The target was the putative aminoacrylate hydrolase RutD.

Target sequence: MPKVDVRDIEINYHEEGTGFPLVLIHGLSGDQAGWVLVMPEFSKHYRTIAPDVRGHGDSGKPDMPYSIQQFSADLFALFQKLEIRQAHLLGFSMGAAIAQQFVLDHPERVKSLILVSTFSHTDIHLHKAFIRLRKSLDRGGYSTFFDEMVKLAFNPDFVTANTHFMEEVKAMGIKINSPTAIAHATEACMKFNVKNRISQISVPTLIISGREDTFTPLAISEQIHQSIHSSQWKILEGVGHNIYIAKARRPCTGRPGIPGTSIGVCPLSTSI

Starting nanobody, numbered sequentially rather than by an antibody scheme: EVQLVESGGGLVQAGGSLRLSCVASGINANIFFRAWYRQPPGNERDWVATIVGVITTYADSVKGRFTVSRDNAKNTLYLQMNSLEPEDTATYYCWDARKRIWGQGTLVTVSS

This is the structural model for those sequences.
Amino acid sequence: MPKVDVRDIEINYHEEGTGFPLVLIHGLSGDQAGWVLVMPEFSKHYRTIAPDVRGHGDSGKPDMPYSIQQFSADLFALFQKLEIRQAHLLGFSMGAAIAQQFVLDHPERVKSLILVSTFSHTDIHLHKAFIRLRKSLDRGGYSTFFDEMVKLAFNPDFVTANTHFMEEVKAMGIKINSPTAIAHATEACMKFNVKNRISQISVPTLIISGREDTFTPLAISEQIHQSIHSSQWKILEGVGHNIYIAKARRPCTGRPGIPGTSIGVCPLSTSI
Amino acid sequence: EVQLVESGGGLVQAGGSLRLSCVASGINANIFFRAWYRQPPGNERDWVATIVGVITTYADSVKGRFTVSRDNAKNTLYLQMNSLEPEDTATYYCWDARKRIWGQGTLVTVSS
Repeated sequence: MPKVDVRDIEINYHEEGTGFPLVLIHGLSGDQAGWVLVMPEFSKHYRTIAPDVRGHGDSGKPDMPYSIQQFSADLFALFQKLEIRQAHLLGFSMGAAIAQQFVLDHPERVKSLILVSTFSHTDIHLHKAFIRLRKSLDRGGYSTFFDEMVKLAFNPDFVTANTHFMEEVKAMGIKINSPTAIAHATEACMKFNVKNRISQISVPTLIISGREDTFTPLAISEQIHQSIHSSQWKILEGVGHNIYIAKARRPCTGRPGIPGTSIGVCPLSTSI
Repeated sequence: EVQLVESGGGLVQAGGSLRLSCVASGINANIFFRAWYRQPPGNERDWVATIVGVITTYADSVKGRFTVSRDNAKNTLYLQMNSLEPEDTATYYCWDARKRIWGQGTLVTVSS
């Protein structure tokens, strides 16, 4: 499996396709495999790269404080090692926070920015949600963390209709995730704040939100959209927080997409 | 330590059907991120279909003709291929997205 050294750890990544670079950044407790449903379509048009964030997947998981700034620095080291001069960035949730930090620190490295189910800082509402997640790790490790995450990130109707799928995702997460590393990553999300810098983002930006997202609600994305002058905002009906899985459908007319591709991000009320 | 073995390829006439199997073996073989790819003669490997739990997606060229499914008890991924066309001629590969491993491939030849 391809890995690169980034200062103190190895970063694992999946790469598929050729052409202009597209980097996909997963959310809290995810990894590169979460992109499997969209990777084939993106890789038709882009050199598509999906890293495992520090503390996640098959990347290094040091037992020390994490930060979104550190995750962004890891991504910059990955750009250097893979000789990526510039890329499109797509980030989901925590991954979108990483993408925001990255473009603020390295604006010349970003061609366009796609922010899915995101936040620019942890307000009182989001802080309470992250506190619940953080405490759940102390109560029962990743198993309890997953149960709390499902309440925040998934539509209850989807969970009820897909119990076996949810059990499989949970079992895999228990095998893959370090409760200690996920605790550090959760704390990194809690400390993230670029609220006062977000207006400096001048690259073409697409913001994608689920209308039923109770973890990062529309009000958060609205503030980000109003602050980023160069942004477009797409609200997806019938979906909650977990919307990074999309299938192209003809009825998704008028949807924004990645520049230079015929593929748009189309809502599914399902998630991985 | 995980291995993927494809089977079920062969020669078939246009309009015919084949069912491919991919058996996973080894410790931790119970991985549910699976896909089918194919490599036409002299060409690059193309994506065919993906399954994640019960969620399936297909390349446009095979939608409505191909169906992916799995049997977790047997650690087996299936690709049912119907209404085969000469353009479907390729070596078909099973892929595990989590382990990022390929099978050896099975050749499908569709004659006109």

All structures and binding changes here come from computed predictions of each variant's interface, not from measurement.

The substitution Arg100→Gln, in the binder's CDR3, was predicted to bind much more tightly. Like the arginine, the glutamine lay against target Met1, Pro2 and His14 and hydrogen-bonded to Asn12 and the Tyr13 backbone. It also gained a hydrogen bond to His14 and contact with Gln32, so a shorter, neutral amide seemed to suit this polar patch better. The variant became the current lead.

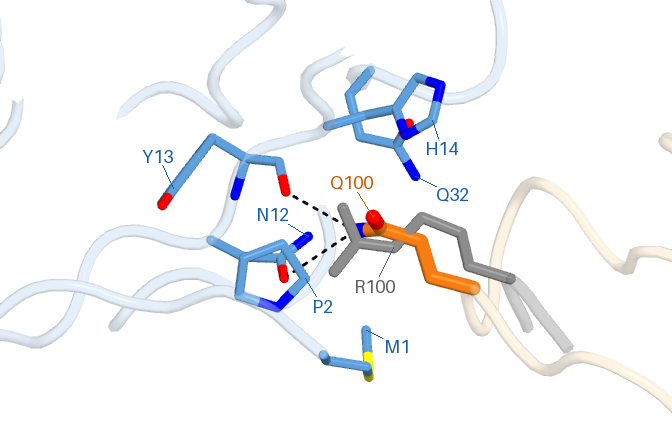
Arg100→Gln, with the old side chain in gray, the new one in orange, and target residues including Asn12, Tyr13, His14 and Gln32 in blue. These views use one predicted model apiece and draw its polar contacts as dashes; the description keeps to bonds found in a majority of the models.

Combining Phe33→Thr in CDR1, Val52→Pro in CDR2, and Arg98→Leu and Lys99→Pro in CDR3 was strongly disfavored by the calculation. The variant could not be placed reliably on the target. It gave up an aromatic ring against target Ala33, Val36 and Met172 and a salt bridge to Asp31, and the prolines may have distorted the loops.

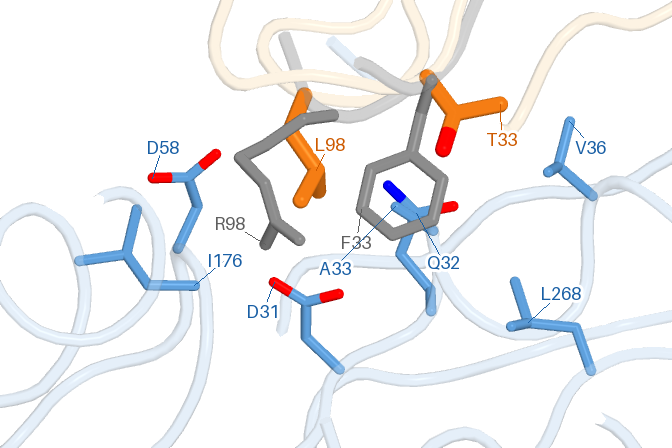
Arg98→Leu and Phe33→Thr, laid onto the earlier design's pose near target Asp31, Ala33, Val36 and Asp58.

With Asn28→Ser and Ile31→Val in CDR1, plus Val52→Trp and Ala97→Ser, predicted binding was greatly reduced. The tryptophan reached beyond target Leu37 to Val36, Phe165 and Tyr244. However, binder Ser97, while keeping the backbone hydrogen bond to target Gln32, lost the alanine's contact with Val36, and binder Gln100 slipped off Gln32. The two CDR1 residues had been marginal at the interface. No single substitution could be blamed.

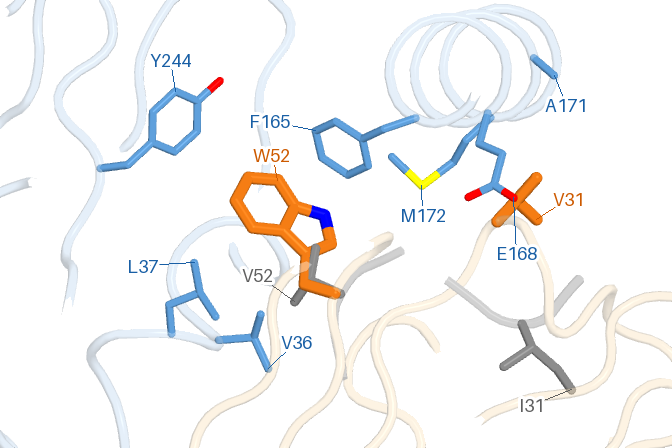
Val52→Trp and Ile31→Val, with target Val36, Leu37, Phe165, Glu168 and Tyr244.

Phe32→Leu in CDR1, together with Val52→Phe, Val54→Ile and Ile55→Phe in CDR2, improved predicted binding. Binder Phe52 spanned target Val36, Leu37, Phe165 and Tyr244, where valine had met only Leu37. Ile54 settled against target Asn162 and Phe165, Phe55 added target Phe158 and Tyr244, and Leu32 gave up target Met172. Fuller coverage of this largely hydrophobic surface probably explained the gain, and all four substitutions passed into the current lead.

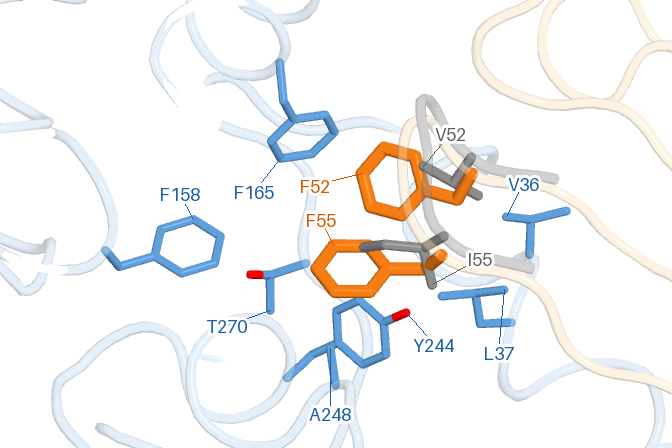
Ile55→Phe and Val52→Phe among target Val36, Leu37, Phe158, Phe165 and Tyr244.

The pair Leu32→Phe and Phe55→Arg was predicted to destabilize the complex severely, and no dependable binding geometry emerged. Phenylalanine had already been accommodated at binder position 32, so suspicion fell on the arginine. It put a charge in place of a ring that had nestled among target Leu37, Phe158, Phe165, Tyr244 and Ala248.

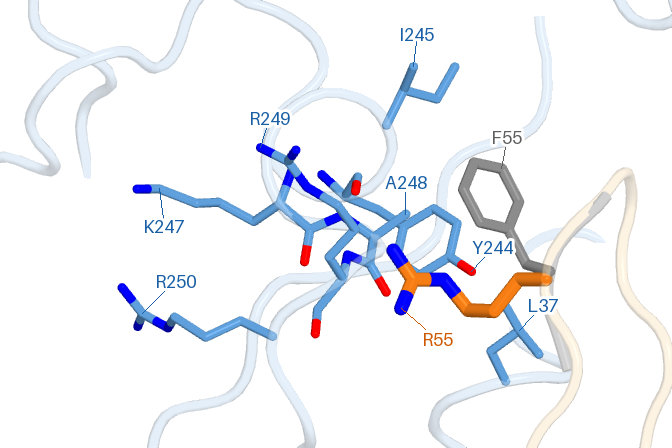
Phe55→Arg, laid onto the earlier design's pose beside target Leu37, Tyr244, Ala248 and Arg249.

Asn28→Gly alone left predicted binding essentially unchanged. The asparagine had rested against target Lys175 and hydrogen-bonded to it, whereas glycine made no lasting contact. Elsewhere, binder Tyr37 lost its packing with target Glu16, as did Phe55 with target Ala248. The bond to lysine was apparently worth little, as is common where water can compete. The substitution was not kept.

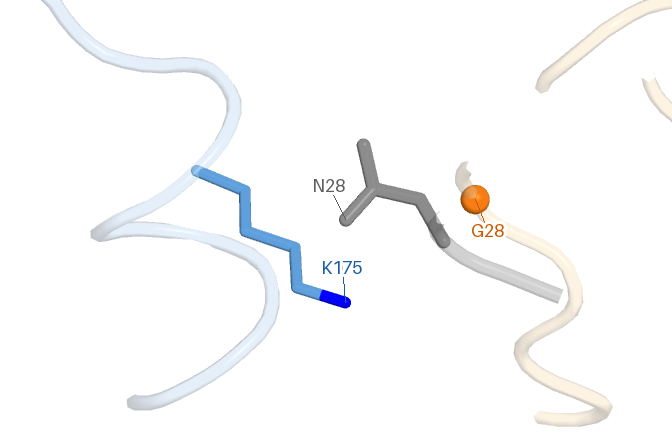
Asn28→Gly beside target Lys175.

Leu32→Phe with Trp95→Tyr in CDR3 was neither favored nor disfavored. Binder Phe32 regained target Met172, and Tyr95 stayed against target His14 while adding a hydrogen bond to it. Binder Gln100, though, lost its hold on that histidine, so gains and losses may have cancelled. The current lead stood, and the result strengthened the case against Arg55 in the earlier pair.

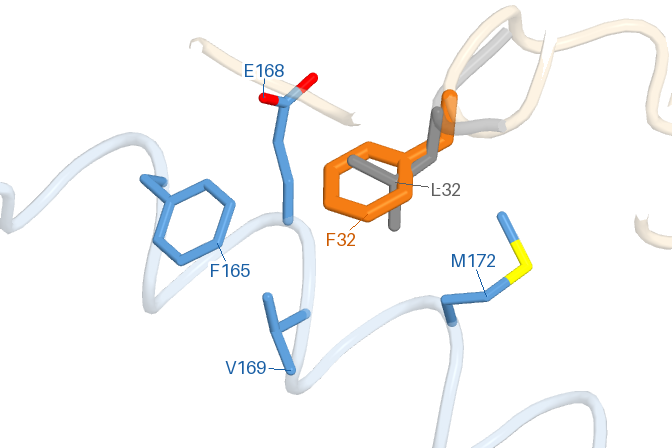
Leu32→Phe, with target Phe165, Glu168, Val169 and Met172.

A variant carrying Asn30→Val in CDR1 and Thr50→Tyr, Gly53→Asn and Phe55→Pro in CDR2 was predicted to bind far more weakly. Proline kept none of the phenylalanine's hydrophobic contacts, and Tyr50 merely grazed target Pro40, where threonine had sat against Val36 and Leu37. Binder Val30 still met target Met172, and Asn53 reached target Leu37. The nanobody also shifted, separating its framework Tyr37 from target Glu16. A new salt bridge from binder Lys99 to target Asp58 evidently did not compensate.

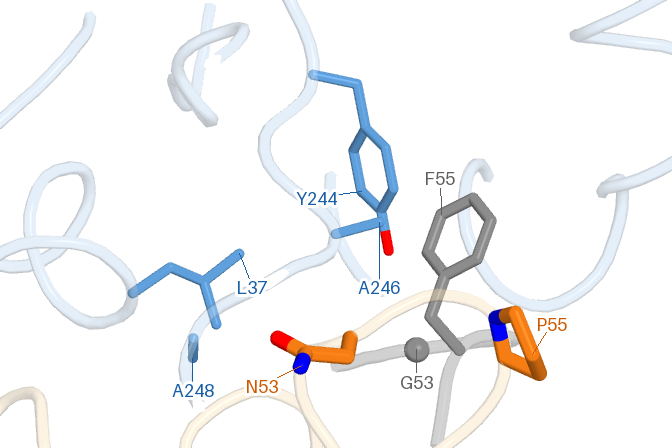
Phe55→Pro and Gly53→Asn, with the old binder laid onto the new pose near target Leu37, Tyr244 and Ala248.

Arg34→Met in CDR1 and Thr57→Leu in CDR2 made no appreciable difference to predicted binding. Neither side chain at binder position 34 engaged the target consistently. Leu57 made firmer contact with target Leu37, and binder Arg98 gained a backbone hydrogen bond to target Gln32, but these additions brought no net benefit and the variant was set aside.

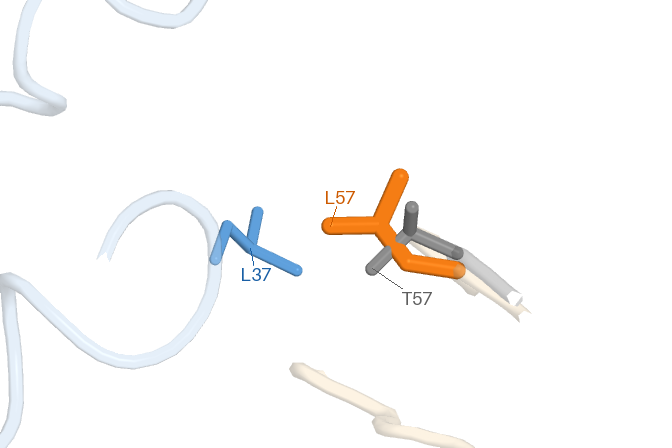
Thr57→Leu next to target Leu37.

When Arg34→Met came with Phe33→Tyr, the variant was favored by the calculation and became the current lead. Binder Tyr33 kept contact with target Ala33 but not Val36, and Met34 still had no regular partner. Binder Phe52 exchanged target Val36 for Val169, Leu32 left target Phe165, and the backbone bond from Arg98 to target Gln32 reappeared. These contacts did not clearly explain the gain. The previous neutral result with Met34 hinted at a role for the tyrosine, but it was never tested alone.

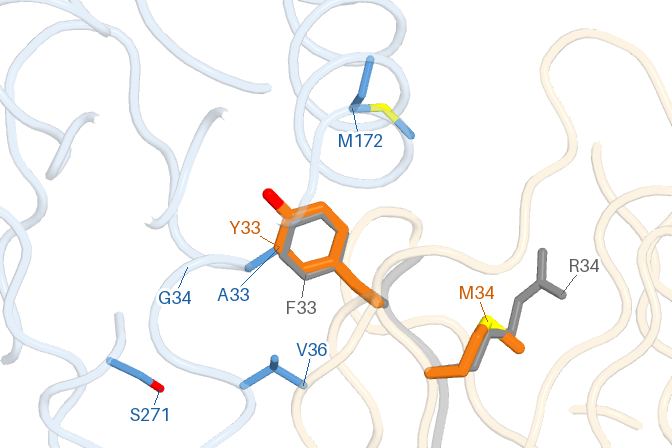
Phe33→Tyr and Arg34→Met, with target Ala33, Gly34, Val36 and Met172.

Asn30→Asp, Tyr33→Asp, Ala97→Val and Lys99→Tyr together reduced predicted binding sharply. The resulting pose was too uncertain for new contacts to be read. Binder Asn30 and Tyr33 had lain against target Met172 and Ala33, nonpolar partners that would probably suit carboxylates poorly. A branched valine may also have crowded the spot where binder Ala97 met target Gln32 and Val36.

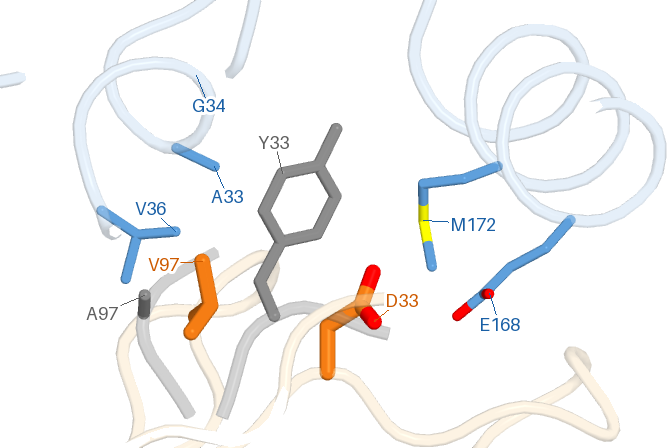
Ala97→Val and Tyr33→Asp near target Ala33, Val36, Glu168 and Met172.

Asn28→Gly paired with Lys99→Arg was predicted to bind about as tightly as the current lead, which was retained. Before and after, binder position 28 only brushed target Lys175, and position 99 only brushed target Met1. Both appeared peripheral, and the exchange at 99 preserved the charge.

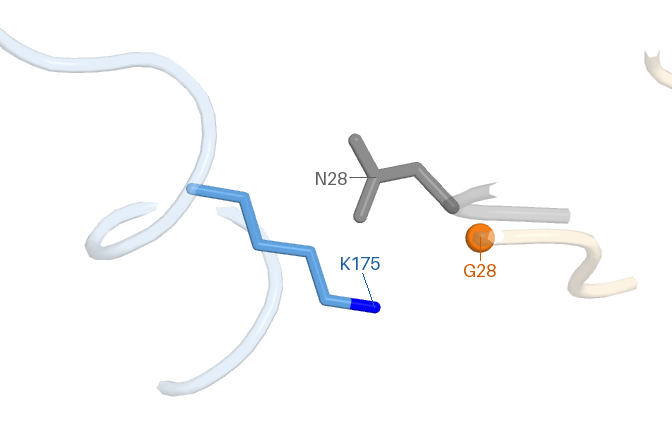
Asn28→Gly and the neighboring target Lys175.

The set Asn30→Tyr, Trp95→Ser, Arg98→His and Gln100→Asn was heavily disfavored. Binder Ser95 no longer reached target His14. His98 hydrogen-bonded to target Asp31 but lacked the arginine's salt bridges to Asp31 and Asp58 and its contact with Ile176. Asn100, a methylene shorter than glutamine, lost the hydrogen bonds to target Tyr13 and His14. Tyr30 added contact with target Lys175, but the erosion across CDR3 seemed to dominate.

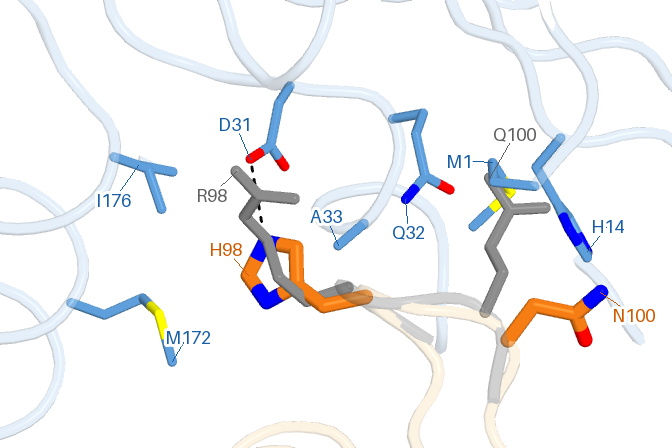
Arg98→His and Gln100→Asn, with target Met1, His14, Asp31, Gln32 and Ile176.

For Leu32→Tyr with Gln100→Val, the prediction was a much less stable complex. Valine, with no polar side chain group, retained only target Met1. Binder Tyr32 found a hydrogen bond to target His164 but left Val169 and Met172. Meanwhile the binder's framework Arg70 and Asn72 lost their salt bridge and hydrogen bond to target Glu168. Either substitution, or both, could have been responsible.

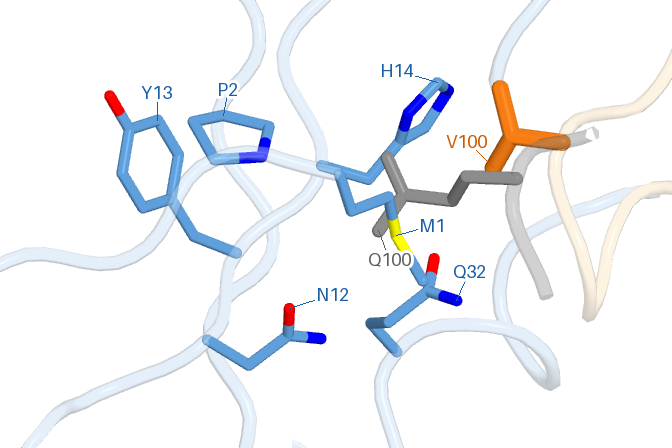
Gln100→Val beside target Met1, Asn12, Tyr13 and His14.

Gly53→Val, on its own in CDR2, was predicted to bind more weakly. The valine pressed against target Phe165 and Glu168, where glycine had only skimmed Phe165. Its neighbor Ile54, however, lost target Phe158 and Asn162, and binder Phe52 moved from target Val169 back to Val36. The added bulk, or the loss of glycine's backbone freedom, probably unsettled the loop.

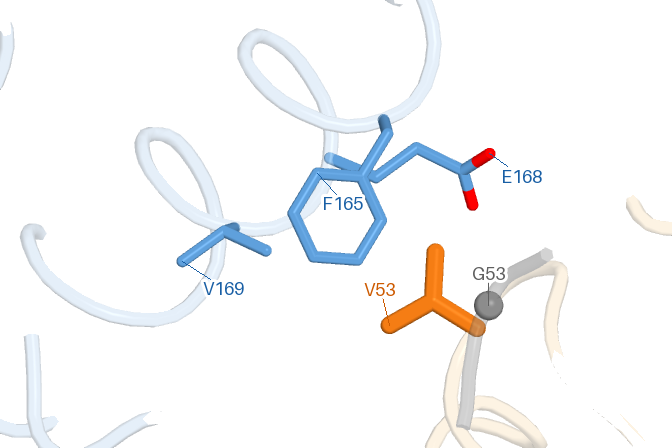
Gly53→Val, with target Phe165, Glu168 and Val169.

The best design overall carried Phe32→Leu, Phe33→Tyr, Arg34→Met, Val52→Phe, Val54→Ile, Ile55→Phe and Arg100→Gln. It was predicted to bind far more tightly than the starting nanobody, with a confidently modelled interface.

Final sequence: EVQLVESGGGLVQAGGSLRLSCVASGINANILYMAWYRQPPGNERDWVATIFGIFTTYADSVKGRFTVSRDNAKNTLYLQMNSLEPEDTATYYCWDARKQIWGQGTLVTVSS

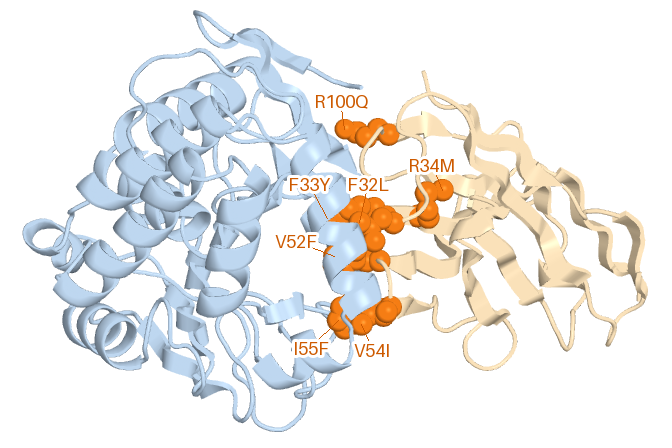
The whole final complex, with the target in pale blue, the binder in pale orange, and side chains that differ from the start as orange spheres.

Taken together, the predictions favored a hydrophobic CDR2 over target Leu37, Phe158, Phe165 and Tyr244, with binder Phe52, Ile54 and Phe55 arranged around a glycine at 53. In CDR3, the clearest preference was glutamine at 100, hydrogen-bonded to target Tyr13 and His14. The favored designs also kept arginine at 98 for target Asp31 and Asp58, an aromatic ring at 95 against His14, and a small alanine at 97. In CDR1, leucine or phenylalanine served at 32 and an aromatic residue at 33, while framework Tyr37, Arg70 and Asn72 supplied polar partners for target Glu16 and Glu168.

The calculation disfavored valine at binder position 53. It also disfavored variants with charge or proline at 55, small polar residues at 33, or shortened side chains at 98 and 100, although those lessons rested on combined substitutions. The changes tried at 28 and 57 appeared to matter little, and extra contacts tended not to improve predicted binding when they came at the expense of established ones.